Nanobody variants against a bacterial peptidase domain protein

The target is a bacterial Peptidase S24/S26A/S26B/S26C domain-containing protein.

Target sequence: MSEGSCGNEPFALRVLGDSMSPEFEEGHIIIIDPDGRAVSGAYVLAQMNGEYIFRQLHIENDRYYLKPLNANYPTLEISGFSDIHGVIVQRAGRRRSERKHYD

Starting nanobody, numbered sequentially rather than by an antibody scheme: QVQLVETGGGLVQPGGSLRLSCTASGFTLSSYDMHWVRQAPGKGLEWLSSISRGGGSTSYADSVKGRFTISRDNAKNTLYLQMNSLQPDDTAVYFCAREGGGVEYAWLLYWGQGTQVTVSS

In silico complex, binder last:
């Protein structure tokens, strides 16, 4: 994130909309680790066409895809790890039961 | 140049109260939704509270609802967090954050260096 922390510090965003529902619901806070290991199946913050989006990374046959969890949104192909700006490592919500850590 | 400076932390006994302040410079506070978040030792960030730019809508994490009150004084360009009935689990560094916008998310952008709150007997 160029406007918040400089370097490797984790940062946060608040989820809007439903592109990653049901795992990430509107109002959830997610923590992004810019140094997180982006592996297939991880949830990532990526940049496409000058915009940041957050999706599930899918790697198949050395090709990289950003998959929404909501089928109403398209799967997008990206160039590779250079488009990935961090890995979601935590979700938080209004209830303690909505806290989840991602490895 | 956007800056947020948190003050008002300190050592307090369980059951005590503190009021945190967050002074904004480089932007007009009334133009942005604002948040409080905290980070306990060895833990990740936890969102606590939000307040709309006009102050008419607030929300709280269940862990602090009823004990913490977010407010803003737009004339002083200052955000507040009144914390009552503090417990040891509230020990953390507290940060205010300015919300920025994206299409599918709001960034919790621009946060200060934080202020330490320690709740211990």
């Amino acid at each position: 994130m160029s406007e918040g922390s400089c370097g490797n510090e984790p940062f946060a965003l608040r989820v809007l909309g439903d592109s990653m529902s049901p795992e990430f619901e509107e109002g959830h806070i997610i923590i992004i680790d810019p140094d997180g290991r982006a592996v297939s199946g991880a949830y990532v913050l990526a940049q496409m066409n000058g915009e940041y989006i957050f999706r599930q990374l899918h790697i198949e046959n050395d090709r990289y895809y950003l998959k929404p969890l909501n089928a109403n949104y398209p799967t997008l192909e990206i160039s590779g790890f250079s488009d990935i700006h961090g890995v979601i490592v935590q979700r938080a919500g209004r209830r303690r039961s909505e806290r989840k850590h991602y490895d | 140049q956007v800056q947020l400076v948190e003050t008002g932390g300190g050592l307090v006994q369980p059951g005590g109260s503190l009021r945190l302040s967050c002074t904004a410079s480089g932007f007009t506070l009334s133009s942005y939704d604002m948040h409080w978040v905290r980070q306990a030792p060895g833990k990740g960030l936890e969102w606590l509270s939000s307040i709309s730019r006009g102050g008419g809508s607030t929300s709280y994490a269940d862990s602090v609802k009823g004990r913490f009150t977010i407010s803003r004084d737009n004339a002083k360009n200052t955000l507040y967090l009144q914390m009552n009935s503090l417990q040891p689990d509230d020990t953390a560094v507290y940060f205010c954050a300015r919300e920025g916008g994206g299409v599918e998310y709001a960034w919790l952008l621009y946060w200060g260096q934080g202020t330490q709150v320690t709740v211990s007997s």

All structures and binding outcomes here come from computed models of the complex, not from measurements.

The first design makes the edit W107->L in the binder's CDR3, where the tryptophan rests against target F11, L13, L45 and Y52. It scores below its parent, the starting nanobody. The model cannot place the variant reliably; leucine is probably too small to cover this hydrophobic patch.

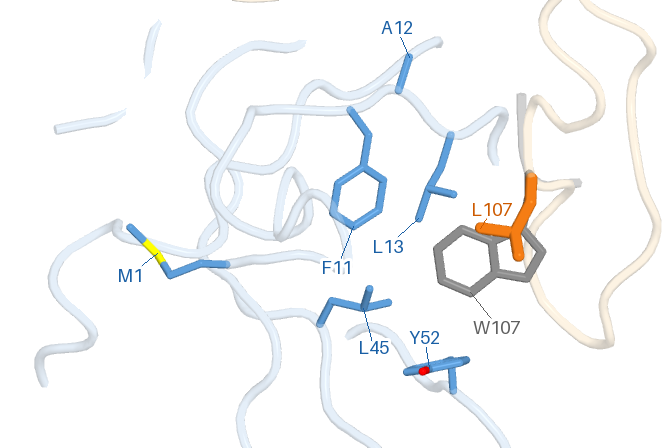
W107->L near target F11, L13, L45 and Y52, with the old side chain gray, the new one orange and target residues blue. These views use one predicted model apiece and draw its polar contacts as dashes; the text counts only contacts that most of the models share.

Binder E104->R replaces a glutamate that forms a salt bridge with target R55 and hydrogen bonds with target S19 and, backbone to backbone, L16. Predicted binding is reduced. No dependable pose emerges, plausibly because the edit sets one positive charge against another.

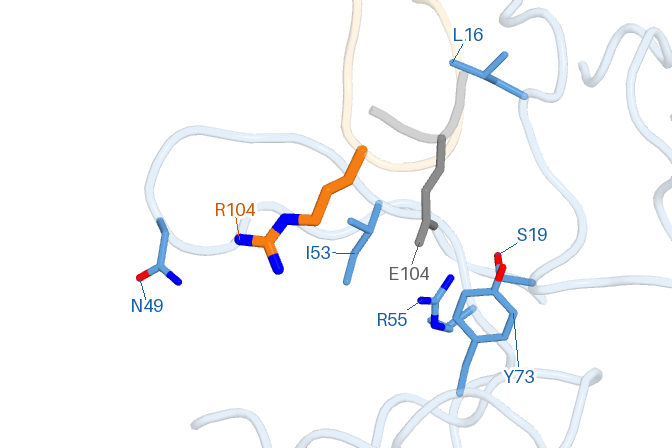
E104->R beside target L16, S19 and R55.

E99->D shortens the binder acid that lies against target R14 and pairs with its charge. The design comes out behind in the prediction, and its placement is uncertain. Aspartate keeps the charge but may lack the reach.

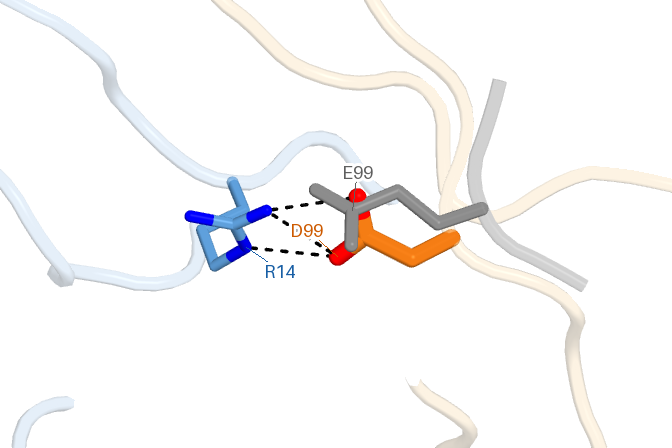
E99->D with target R14.

Y105->W enlarges a binder residue that contacts target L13 and Y52 and hydrogen bonds to the latter's backbone. The edit is predicted to be deleterious. There is no trustworthy pose to inspect, but the indole may be too bulky for the site.

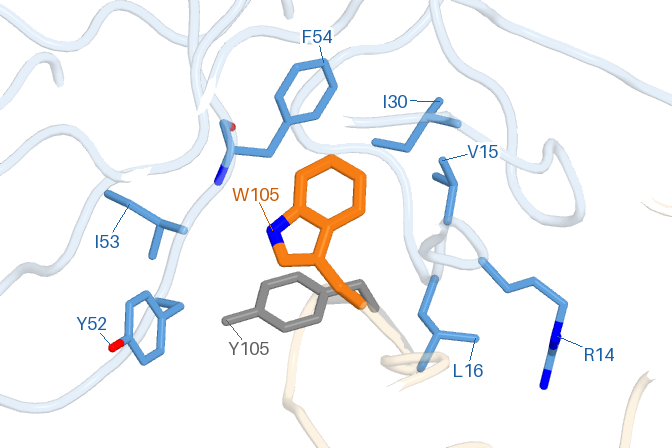
Y105->W near target Y52, I53 and F54.

Y105->V trades that same tyrosine, with its contacts to target L13 and Y52, for a small branched side chain. This design scores far above the parent and replaces it. Valine gives up the hydrogen bond but touches target F54 as well as L13 and Y52. Elsewhere, binder E104 now meets target I53, the backbone of binder L45 bonds to target Q90, and binder K65 bonds to the backbone of target R94. A compact hydrophobic residue probably lets the whole nanobody seat more closely.

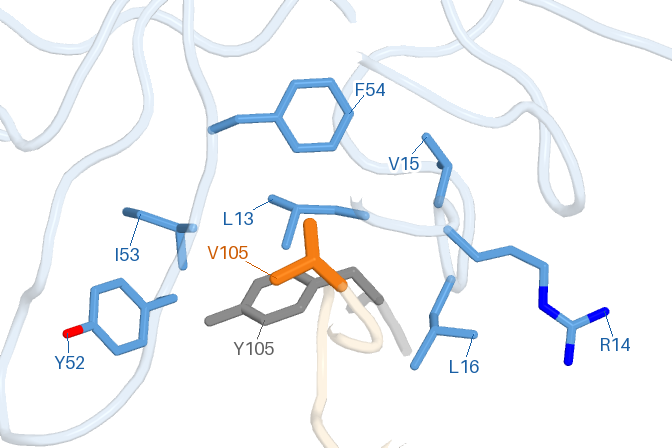
Y105->V among target L13, Y52 and F54.

E104->D trims a methylene from the binder residue that engages target L16, S19, I53 and R55. Predicted binding is sharply reduced. Aspartate keeps all those contacts, so they do not explain the result. Farther off, binder L45 and K65 lose their hydrogen bonds while binder D62 gains one to the backbone of target R96, hinting that the shorter acid shifts the framework.

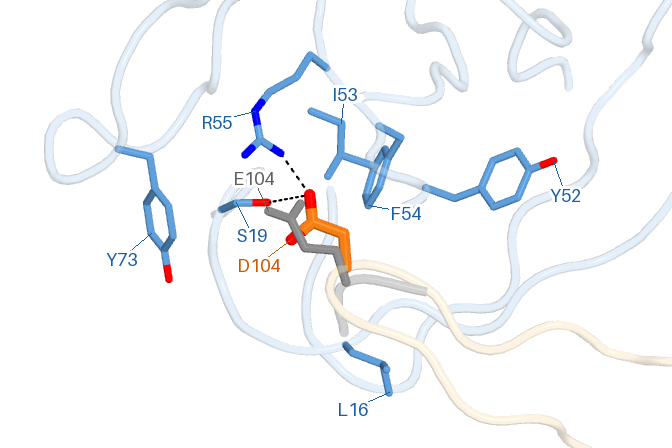
E104->D with target L16, S19, I53 and R55.

The next design combines L108->I and Y110->R. Binder L108 pairs its backbone with target A12 and lies against A12 and L13, while binder Y110 hydrogen bonds to the backbone of target P10. The pair comes out ahead in the prediction, and both edits carry forward. I108 keeps the leucine's contacts and adds target R14 and I29, whereas R110 only grazes target G4 in this model. Isoleucine may suit the strand-like pairing, but neither edit can be credited alone.

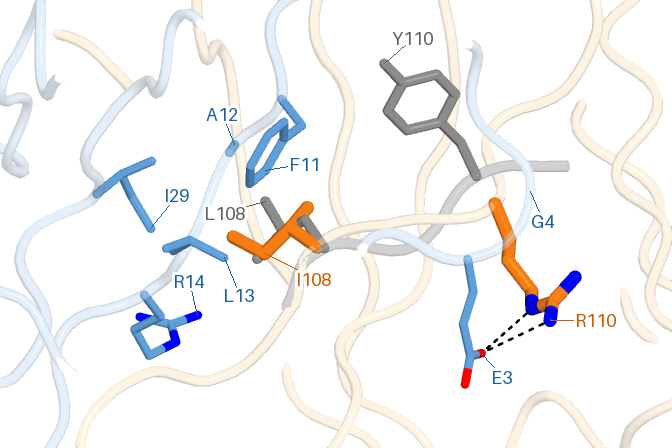
L108->I and Y110->R near target G4, A12, L13, R14 and I29.

S50->Y and R98->Q alter the binder's CDR2 serine that just brushes target R14 and a CDR3 arginine with no persistent target contact. Together they score below the parent. Neither new residue engages the target any further, and binder L45 loses its bond to target Q90. The cost may be indirect and could come from either edit.

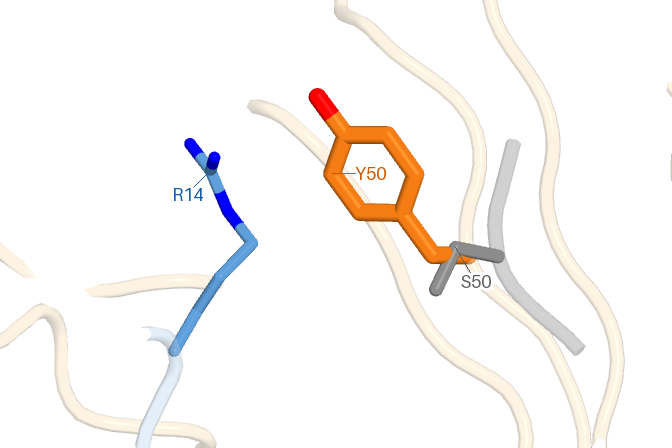
S50->Y beside target R14.

S59->D puts an acid at a binder CDR2 position that has no stable contact with the target. The edit is predicted to be beneficial, and this design becomes the parent. D59 forms a salt bridge with target R94, so the gain likely comes from complementing that arginine-rich loop.

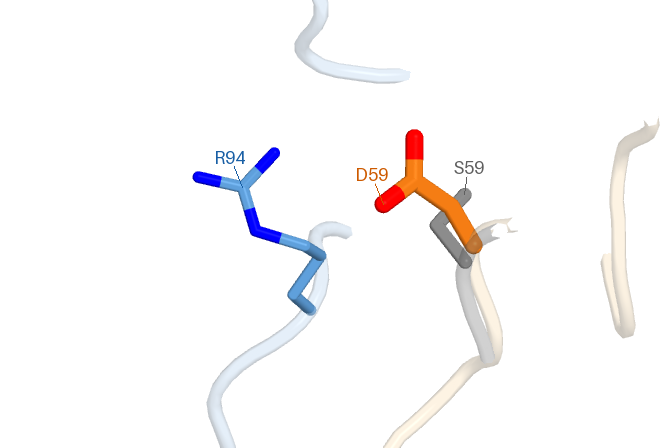
S59->D with target R94.

V105->E introduces a charge where the binder's valine sits against target L13 and F54. The design falls far behind in the prediction and has no reliable pose. Burying a carboxylate among nonpolar side chains is the likely penalty.

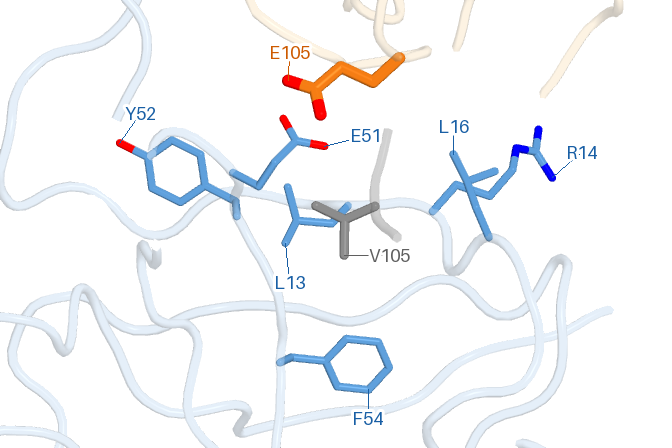
V105->E laid onto the parent's pose, near target L13, Y52 and F54.

A106->V is paired with R110->Y. In the current parent, binder A106 makes a backbone-to-backbone bond with target R14 and touches target L16, and binder R110 bonds to the backbone of target P10. Predicted binding is greatly reduced. V106 retains the alanine's contacts, but Y110 scarcely reaches target P10. Binder V105 regains target Y52, while binder L45 loses target Q90. Either edit could be responsible on this evidence.

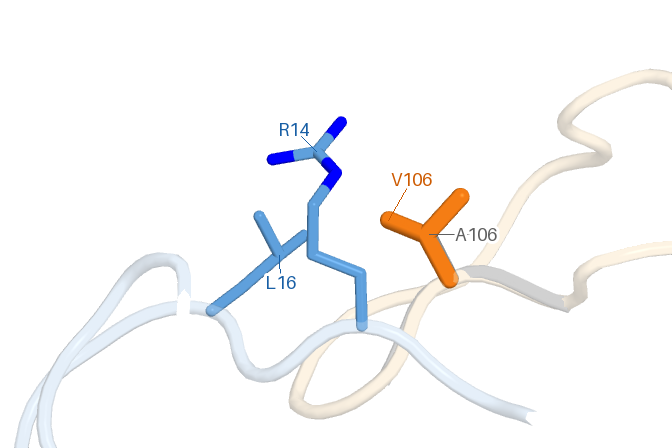
A106->V, from the paired edits, with target R14 and L16.

E104->K places a lysine at the binder position that contacts target L16, S19, I53 and R55. It scores far below the parent, and the model settles on no clear arrangement. As with arginine, repulsion from target R55 probably takes the place of the salt bridge.

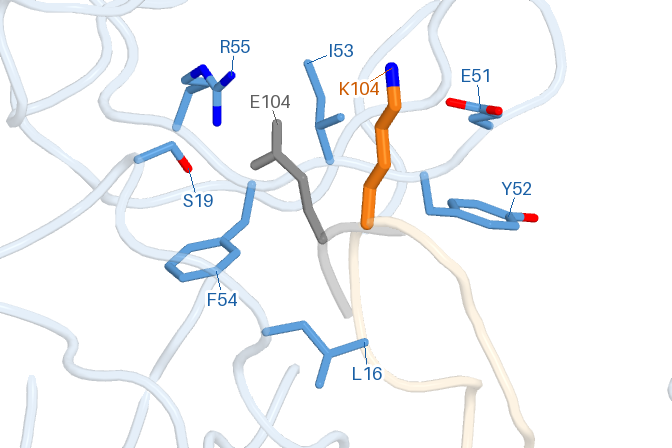
E104->K near target S19, I53 and R55.

A106->Y swaps a methyl for an aromatic ring where the binder pairs with the backbone of target R14 and touches target L16. The edit is predicted to be strongly deleterious. Tyrosine preserves both interactions and also leans on R14, and binder D62 gains a bond to the backbone of target R96. These contacts do not account for the loss, though crowding is possible.

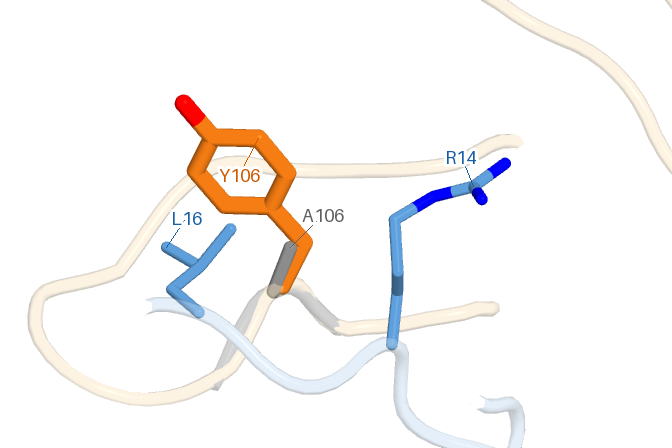
A106->Y beside target R14 and L16.

A106->V alone makes a smaller addition to the same binder alanine next to target R14 and L16. It too comes out far behind in the prediction, so this edit could suffice to explain the earlier result with R110->Y. Valine keeps the backbone bond and the L16 contact and presses on target R14, while binder E99 and I108 stop packing against that arginine. Extra bulk here may disturb how R14 lies against the binder.

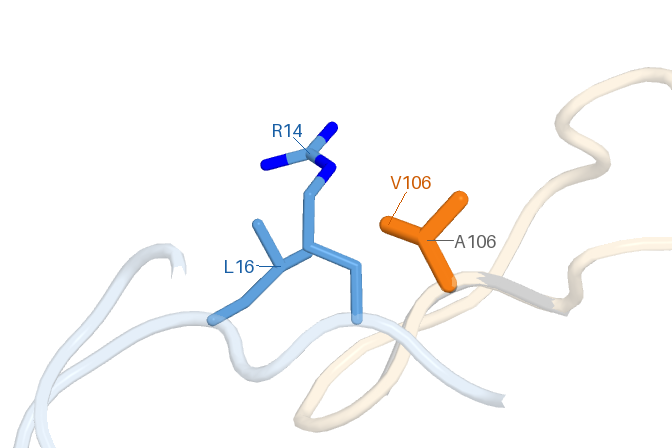
A106->V alone, with target R14 and L16.

D59->E and I108->E lengthen the binder's partner for target R94 and add charge at the residue that contacts target A12, L13, R14 and I29. Predicted binding is much reduced, with no credible pose. An acid on this largely nonpolar surface seems the likelier cause, although the edits are not separated.

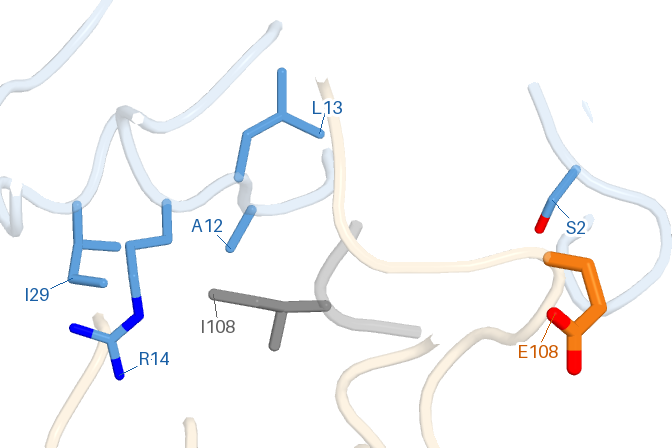
I108->E laid onto the parent's pose, near target A12, L13, R14 and I29.

V105->L and A106->D change neighboring binder residues, the first touching target L13 and F54, the second target R14 and L16. The design scores far below the parent and cannot be positioned with confidence. Leucine may fit poorly, aspartate may be unwelcome beside target L16, or both.

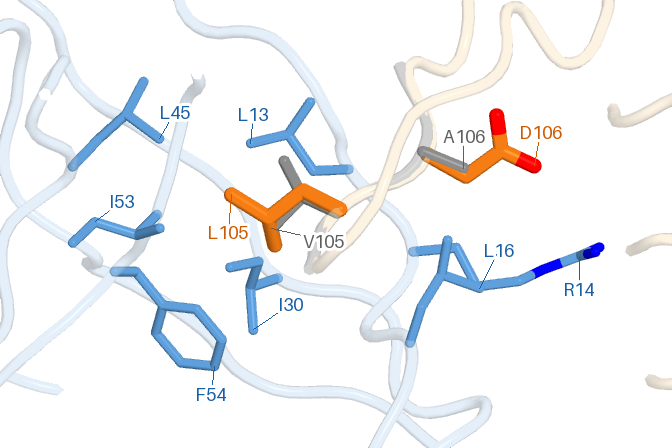
V105->L and A106->D among target L13, R14, L16 and F54.

G102->Y and I108->Y put rings in place of a binder glycine that skims target L16 and the isoleucine lying on target A12, L13, R14 and I29. The combination is predicted to be highly deleterious, and its pose is unresolved. Losing glycine could restrict the loop, or Y108 could overfill its site.

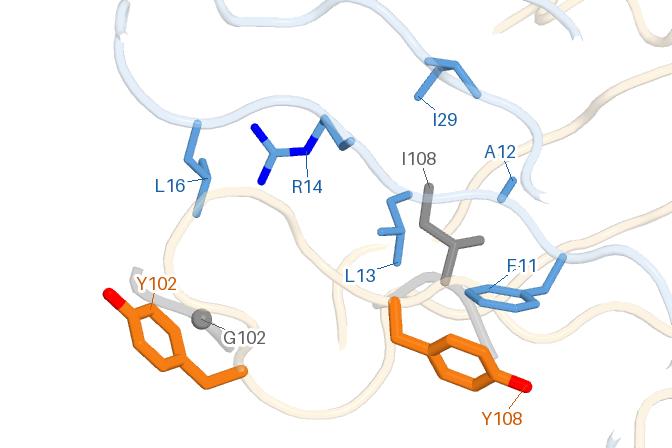
G102->Y and I108->Y near target A12, L13, L16 and I29.

The best design overall carries Y105->V, L108->I, Y110->R and S59->D. It scores far above the starting nanobody, and its interface is predicted with confidence.

Its sequence: QVQLVETGGGLVQPGGSLRLSCTASGFTLSSYDMHWVRQAPGKGLEWLSSISRGGGSTDYADSVKGRFTISRDNAKNTLYLQMNSLQPDDTAVYFCAREGGGVEVAWILRWGQGTQVTVSS

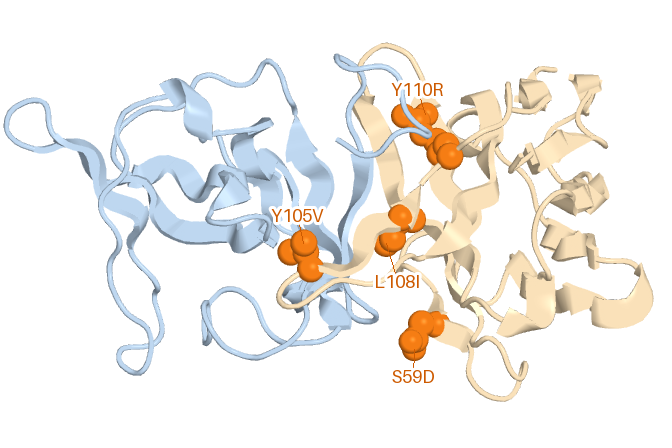
The whole final complex, with the target pale blue, the binder pale orange and side chains that differ from the start as orange spheres.

The predictions favor a CDR3 whose backbone at 104, 106 and 108 pairs with target L16, R14 and A12, and whose side chains are closely matched in size. They prefer a compact valine at binder 105 against target L13 and F54, a small alanine at 106, and a broad tryptophan at 107 over target F11, L13 and Y52. Isoleucine at binder 108 and arginine at 110 are supported as a pair. In the framework, binder L45 and W47 add hydrophobic contact around target I31 and I29, though neither is varied.

Around this core, the models favor acids facing the target's arginines: binder E99 with R14, E104 with R55, D59 with R94 and the unedited D62 with R96. Binder 99 and 104 both prefer the full length of glutamate. The predictions argue against a positive charge at binder 104, a large ring or an acid at 105, added bulk at 106 and leucine at 107. Glutamate and tyrosine at 108 also look unfavorable, though only from combined edits.